User: How does a binder cover a patch of leucines and alanines while satisfying the charged side chains and exposed backbone around it? That is the problem at this mostly helical site on a bacterial Xre-family transcriptional regulator.

The target: MRTREIRQGQTMREDARSRIARHVRRLRVLRGLSQERLAELADLHRTYVGAVERGERNVSVATVERLATALGVDVSELLRPTQPTT

The starting nanobody: EVQLVESGGGLVQPGRSLTLSCAASGFTVRNYWMGWYRQAPGKQRELVAAIVNSRTYYADSVKGRFTISRDNAKNSIYLQMNSLRPEDTALYYCAKIRPAGWGSFSESDADYWGQGTQVTVSS

This is the structural model for those sequences.
């Protein structure tokens, strides 16, 4: 398992946008929230979370804070890199 | 250390108003789901109101009469209770809440509680 999956999971060069996209999706699903419900709770347009999760938005710090608050985590959780595991 | 300290309870006549306060320490209230629960004698704790970001939630029994608010500078939340009724008599708790299904809150969704402040509505 030292292939594409490990490199994606390793993400030494994964940018902040990709980290936010991945963690927002992960936490939203864990919380049982639809994309529209999360957007509502974060004071965002109903389609915004989908765009964030697809990596199509360059989110402001304030928006990351509102998403983190809605998901019940610290902002740092949305930026946490993937831990390499081999 | 997480602490939640409620105040502002008391004995009031029906139709009057009270404002409850909750001062938090050990965390920043702006960054979490916060709310007020109440427990009447012989009942389970029930959610009264919750706030996250700019969104508020109210139990049907208090809509239009109660308002939750947050003051980030004082790291506090409040519950303005208007048009109080005898059935509002309860011990009121401030809580830090984990996200769960919106609108389906239970007392198990709260991480931390205050000790409560008694509200008694009686003539």
């Amino acid at each position: 398992m030292r292939t594409r999956e490990i490199r994606q999971g390793q993400t030494m060069r994964e940018d902040a946008r990709s980290r936010i996209a991945r963690h927002v999706r992960r936490l939203r699903v864990l919380r049982g929230l639809s994309q529209e419900r999360l957007a509502e709770l974060a004071d965002l347009h109903r389609t915004y979370v989908g765009a964030v999760e697809r990596g199509e938005r360059n989110v402001s710090v304030a928006t990351v804070e509102r998403l983190a608050t809605a998901l019940g985590v610290d902002v740092s959780e949305l930026l946490r890199p993937t831990q390499p595991t081999t | 250390e997480v602490q939640l300290v409620e105040s502002g309870g008391g004995l009031v006549q029906p139709g009057r108003s009270l404002t409850l306060s909750c001062a938090a320490s050990g965390f920043t209230v702006r960054n979490y789901w916060m709310g007020w629960y109440r427990q009447a004698p012989g009942k389970q704790r029930e959610l009264v109101a919750a706030i996250v970001n700019s969104r508020t939630y109210y139990a049907d029994s208090v809509k239009g009469r109660f308002t939750i608010s947050r003051d980030n500078a004082k790291n506090s939340i409040y519950l303005q209770m208007n048009s109080l009724r005898p059935e509002d008599t309860a011990l009121y708790y401030c809580a830090k809440i984990r996200p769960a299904g919106w609108g389906s809150f239970s007392e198990s969704d709260a991480d931390y509680w205050g000790q409560g402040t008694q509200v008694t509505v009686s003539s």

Expert: Burying nonpolar surface is generally favorable, but polar groups stripped of water need new partners. Every structure and outcome here is predicted rather than measured. Numbering runs sequentially along each chain, without an antibody scheme.

At the start, the binder's Trp33 in CDR1 lies against target Leu41 and Ala70. Its CDR2, from Val52 to Arg55, meets target Glu40, Leu41, Asp43, Arg66 and Thr69. In CDR3, Pro99 rests on target Leu71 and Gly72, and Trp102 on Arg37 and Leu41. Each step mutates the incumbent, the best binder so far.

User: Trp33Met with Val52Tyr would impair recognition of the target. True?

Expert: True, predicted recognition is severely impaired. Besides covering nonpolar surface, Trp33 hydrogen-bonds to the backbone of target Thr69 and Ala70, while Val52 leans on Thr69. The variant cannot be placed reliably, so its contacts are unknown, and neither mutation can be blamed alone.

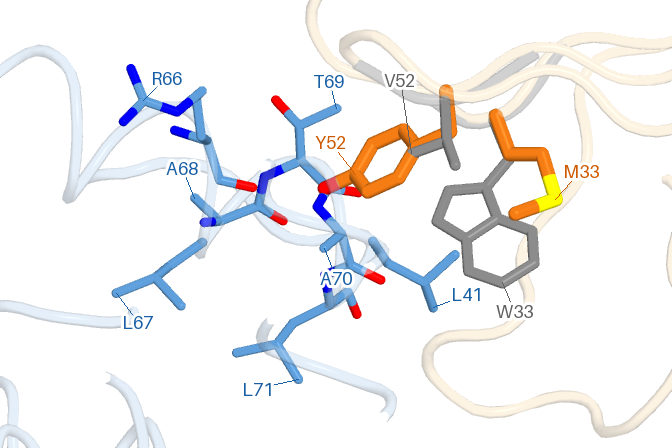
Trp33Met and Val52Tyr are overlaid on the earlier pose near target Leu41, Thr69 and Ala70, with old side chains gray, new ones orange and target residues blue. Each close-up shows one of several predicted models, with close polar atoms joined by dashes; the description keeps to bonds found in a majority of the models.

User: Is Tyr32Phe with Asn53Val expected to enhance or reduce affinity?

Expert: It is expected to reduce it. Tyr32 only grazes target Thr69, but Asn53 hydrogen-bonds to the backbone of target Leu41 and Arg66 and sits against Arg66 and Thr69. Valine's side chain cannot form those bonds, a plausible cause, although the mutations come together and no dependable complex emerges.

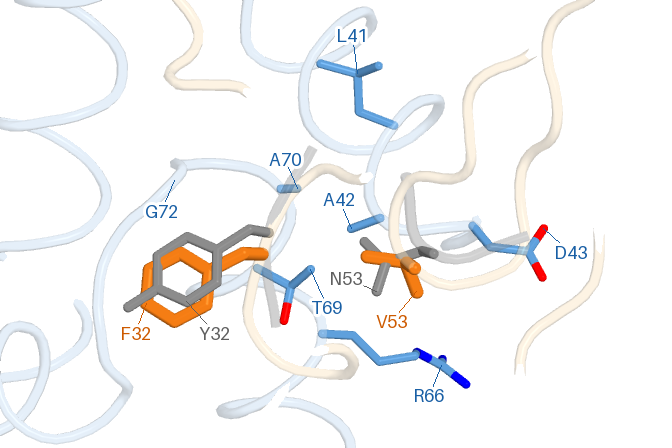
Tyr32Phe and Asn53Val are shown with target Leu41, Arg66 and Thr69.

User: Does Trp33Leu alone weaken binding?

Expert: Yes, predicted binding falls sharply, and the binder's placement becomes uncertain. Leucine is still hydrophobic, but lacks the broad indole ring that covers target Leu41 and Ala70 and the NH that can donate to backbone. Being nonpolar is apparently not enough here.

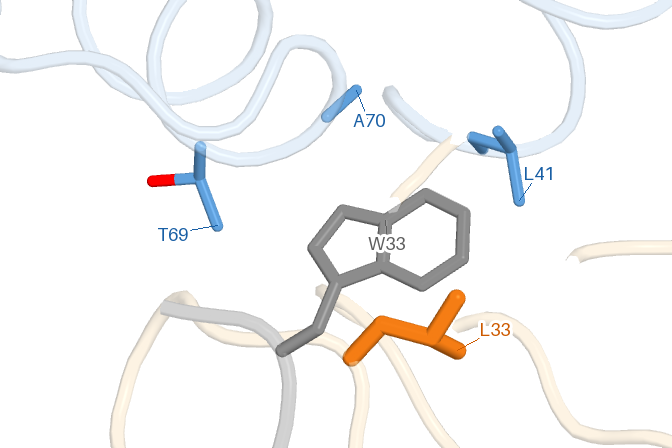
Trp33Leu is shown beside target Leu41, Thr69 and Ala70.

User: Rate Arg30Tyr with Asn53Gly: helps, hurts, or neutral?

Expert: It hurts badly in the prediction. The binder's Arg30 merely brushes target Thr69, whereas glycine at 53 removes the amide that reaches the target backbone. That removal is the likelier cause, but the pair has no trustworthy pose to confirm it.

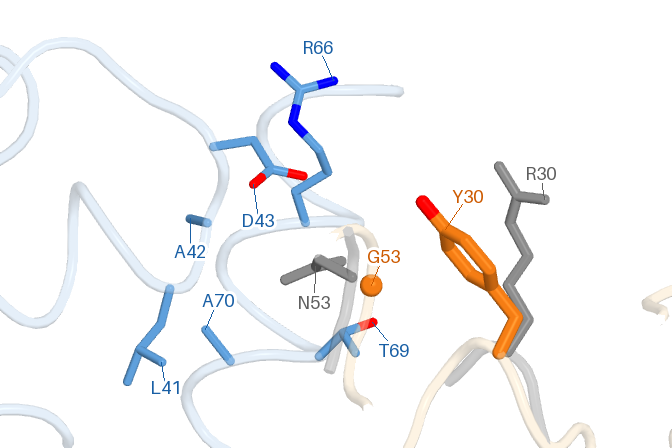
Arg30Tyr and Asn53Gly are overlaid on the earlier pose near target Leu41, Arg66 and Thr69.

User: Does Asn31Ser weaken or strengthen binding?

Expert: It strengthens predicted binding, and this variant replaces the starting design as the incumbent. Both asparagine and the smaller serine make only glancing contact with target Thr69 from CDR1, so the contacts do not explain the gain.

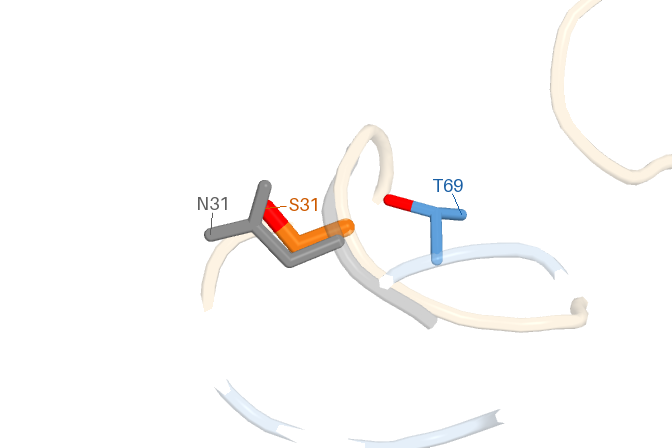
Asn31Ser is shown beside target Thr69.

User: Does Gly101Gln improve binding, or is it a liability?

Expert: Neither; it is computed to be about neutral and is not kept. Neither residue at this CDR3 position holds a consistent contact with the target. Elsewhere, a salt bridge between binder Arg30 and target Glu65 disappears without evident cost.

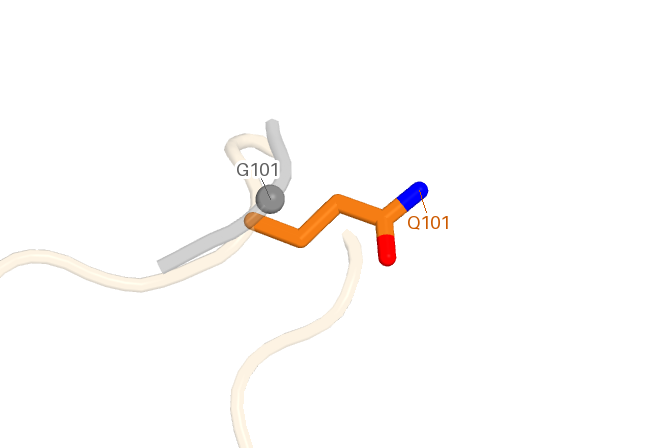
Gly101Gln is shown with no target residue near enough to draw.

User: Trp33His with Asn53Ile would impair recognition. True?

Expert: True, modelled recognition is far poorer, with no reliable bound arrangement. Histidine offers a smaller, more polar ring to target Leu41 and Ala70, and isoleucine has no amide for the backbone of Leu41 and Arg66. Either change, or both, could be responsible.

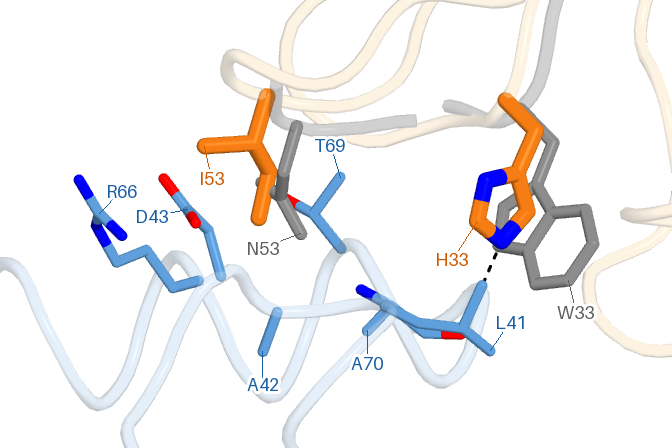
Trp33His and Asn53Ile are shown with target Leu41, Arg66, Thr69 and Ala70.

User: Is Trp33Thr expected to be affinity-enhancing or affinity-reducing?

Expert: It is expected to be strongly reducing, and the variant finds no convincing position on the target. Threonine can hydrogen-bond, but is probably too short to span target Leu41, Thr69 and Ala70. Taken with the leucine result, this suggests the site favors tryptophan's large flat surface and donor together.

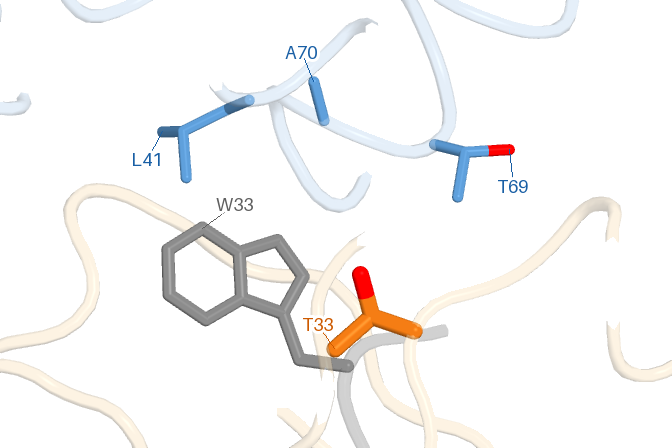
Trp33Thr is shown beside target Leu41, Thr69 and Ala70.

User: Does Trp102Gln weaken binding?

Expert: No, it strengthens predicted binding, and joins Ser31 in the incumbent. Trp102 lies against target Arg37 and Leu41, whereas Gln102 makes a backbone-to-backbone hydrogen bond with target Arg31. Since that bond uses no side chain, shedding the bulky ring may let CDR3 settle differently.

CDR2 contacts shift too. Binder Arg55 gains packing against target Asp43, and Tyr57 against Leu41, while binder Val52 leaves target Thr69 and Ser54 loses its hydrogen bonds to Asp43.

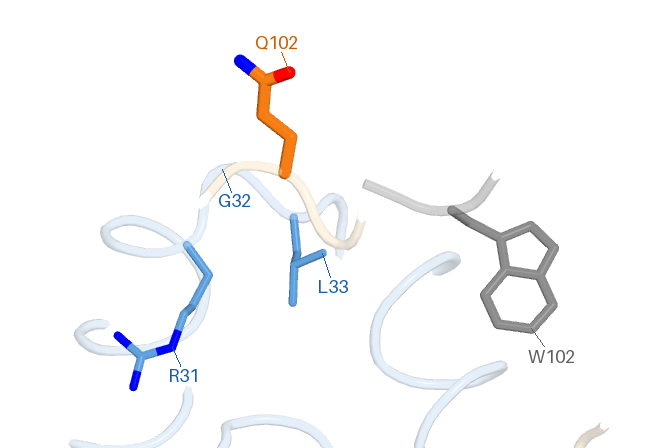
Trp102Gln is shown near target Arg31, Gly32 and Leu33, with the old binder overlaid on the new pose.

User: How does Pro99Leu rate: helpful, harmful, or neutral?

Expert: It is predicted to be very harmful. Pro99 fits against target Leu71 and Gly72, and its backbone hydrogen-bonds to target Arg31; leucine only packs against Arg31. Binder Trp33 also loses its packing with target Ala70, and Arg55 with Asp43. Restored contacts from binder Val52 and Ser54 do not compensate. Proline's rigid ring may hold the loop in a shape that seats its neighbors.

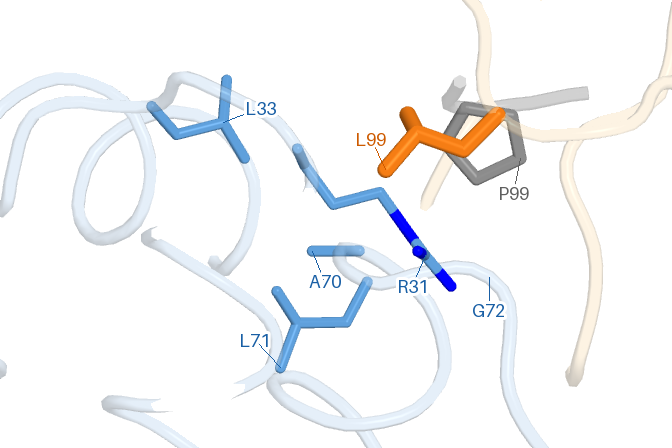
Pro99Leu is shown with target Arg31, Leu71 and Gly72.

User: Does Asn53Val with Gln102Phe weaken or strengthen binding?

Expert: It greatly weakens computed binding. Val53 nestles against target Ala42, Arg66, Thr69 and Ala70, but lacks asparagine's bonds to the backbone. Phe102 loses the bond to target Arg31 and hardly reaches Gly32. Binder Ser54 regains a bond to target Asp43, while Tyr57 leaves Leu41. Nonpolar contact seems a poor substitute for the lost backbone bonds, though each mutation's share is unknown.

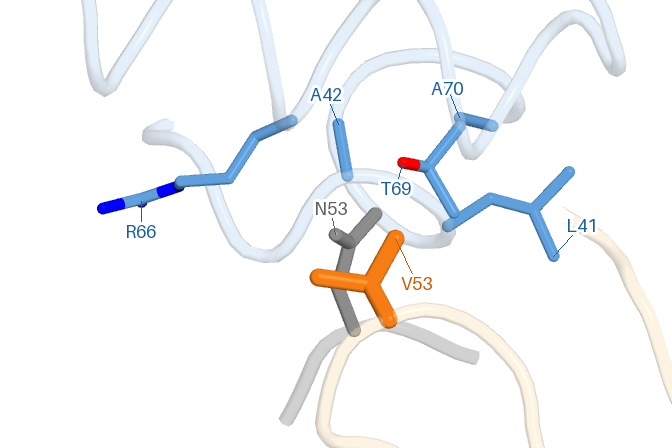
Asn53Val is shown among target Leu41, Ala42, Arg66, Thr69 and Ala70.

User: Is Gly101Ser an improvement or a liability?

Expert: Neither; predicted binding is about the same, so the incumbent stays. Glycine and serine both just skim target Arg31, suggesting room for a small side chain but little for it to do.

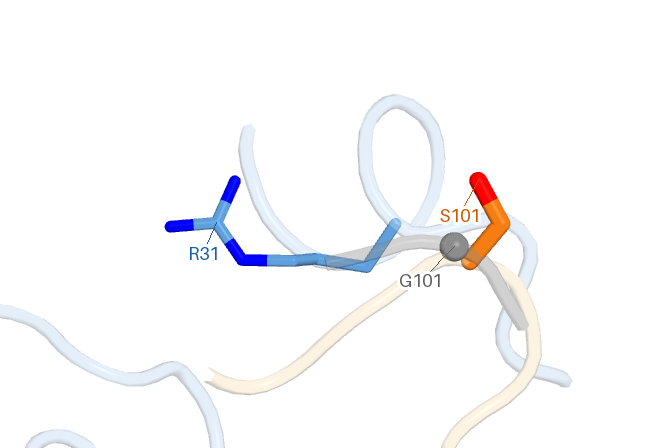
Gly101Ser is shown beside target Arg31.

User: Ala100Val would impair recognition. True?

Expert: True, recognition is predicted to suffer. Either residue scarcely meets target Arg31, so the local contacts offer no explanation. Binder Arg55 loses its packing against target Asp43, which may mean that a branched side chain in CDR3 shifts the binder.

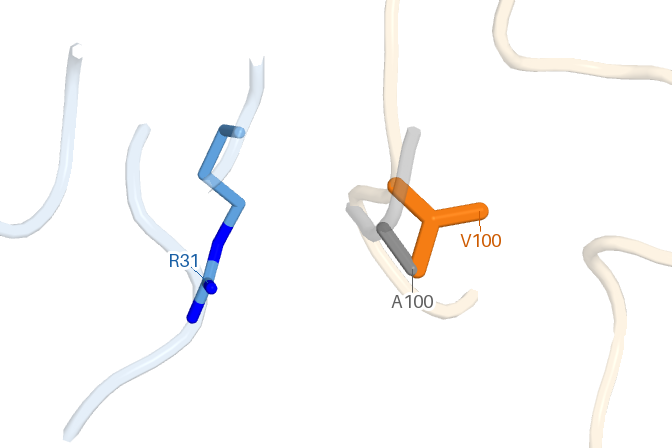
Ala100Val is shown beside target Arg31.

User: Should Val52Ala with Gly101Leu enhance or reduce affinity?

Expert: It is expected to reduce it greatly. In the incumbent, Val52 rests on target Leu41, and Gly101 lies at the fringe of target Arg31. Alanine may leave a gap, or leucine may disturb CDR3, but the variant has no credible pose and the effects cannot be separated.

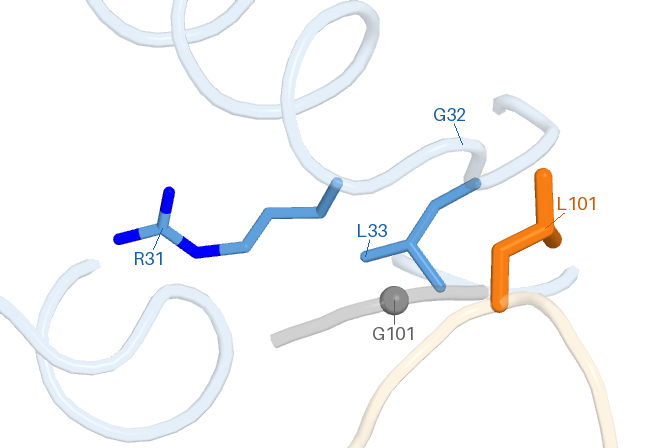
Gly101Leu is overlaid on the earlier pose near target Arg31, Gly32 and Leu33.

User: Does Tyr57Phe with Gly101Gln weaken binding?

Expert: No, it strengthens modelled binding, and both mutations enter the incumbent. Phe57 gives up tyrosine's hydrogen bond to target Glu40 and lies against both Glu40 and Leu41. Gln101 now hydrogen-bonds to the backbone of target Leu30 and rests along Arg31. Binder Asn53 adds contact with target Ala42, and Arg55 moves its salt bridge from target Asp43 to Glu40.

Gly101Gln alone is neutral beside Trp102, so its new contacts may depend on the loop arrangement that comes with Gln102. Neither mutation is isolated in this background, so the credit goes to the pair.

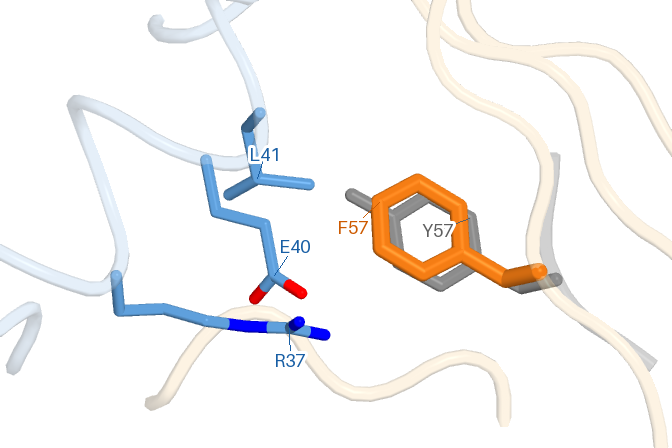
Tyr57Phe is shown with target Arg37, Glu40 and Leu41.

User: Rate Pro99Leu on this incumbent: helps, hurts, or neutral?

Expert: It again hurts predicted binding severely. Leucine keeps contact with target Leu71 and adds Arg31, but loses Gly72. Binder Trp33 again stops packing against target Ala70, as do Val52 against Leu41 and Asn53 against Ala42. New contacts from binder Ser31 and Val52 to target Thr69, and Ser54 to Asp43, do not make up for it. The repeated disturbance at Trp33 supports a positioning role for proline.

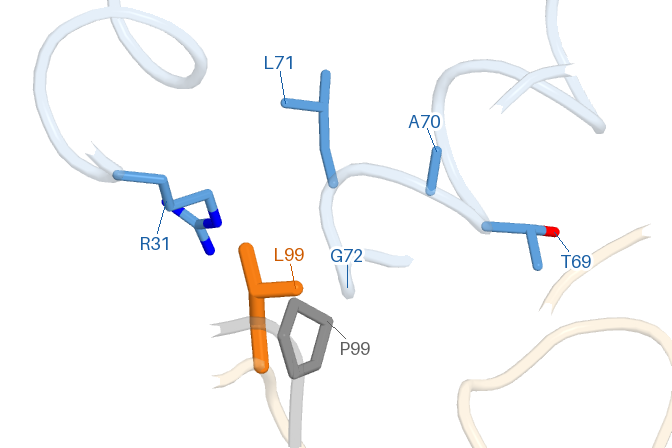
Pro99Leu is shown with target Arg31, Ala70, Leu71 and Gly72.

User: Which design comes out best overall?

Expert: The incumbent carrying Asn31Ser, Tyr57Phe, Gly101Gln and Trp102Gln. It is predicted to bind far better than the start, with a confidently modelled interface.

Its sequence: EVQLVESGGGLVQPGRSLTLSCAASGFTVRSYWMGWYRQAPGKQRELVAAIVNSRTFYADSVKGRFTISRDNAKNSIYLQMNSLRPEDTALYYCAKIRPAQQGSFSESDADYWGQGTQVTVSS

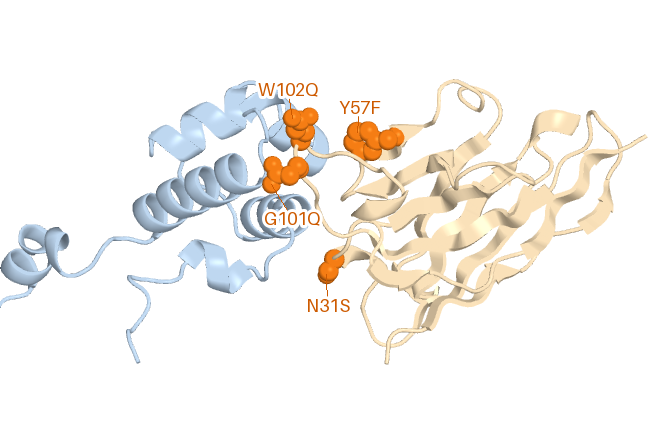
The whole final complex shows the target in pale blue and the binder in pale orange, with side chains that differ from the start as orange spheres.

User: What does this target want from a binder?

Expert: The predictions favor nonpolar cover combined with hydrogen bonds to the target's backbone. The best-supported binder positions are Trp33, a broad ring with a donor, at target Leu41, Thr69 and Ala70, and Pro99, compact and rigid against target Leu71 and Gly72. A small amide at binder position 53 also appears favored for the backbone of target Leu41 and Arg66, although its replacements all come in pairs.

Around that core, the favored binder sets nonpolar Val52 and Phe57 on target Leu41, pairs Arg55 with target Glu40, and uses Gln101 and Gln102 to reach the backbone of target Leu30 and Arg31. Serine is preferred to asparagine at binder position 31, for no evident reason.

The predictions argue against smaller side chains at 33, leucine at 99, valine at 100 and, less directly, valine, isoleucine or glycine at 53. They also prefer glutamine to tryptophan at 102, so a large aromatic that suits one part of this site need not suit another.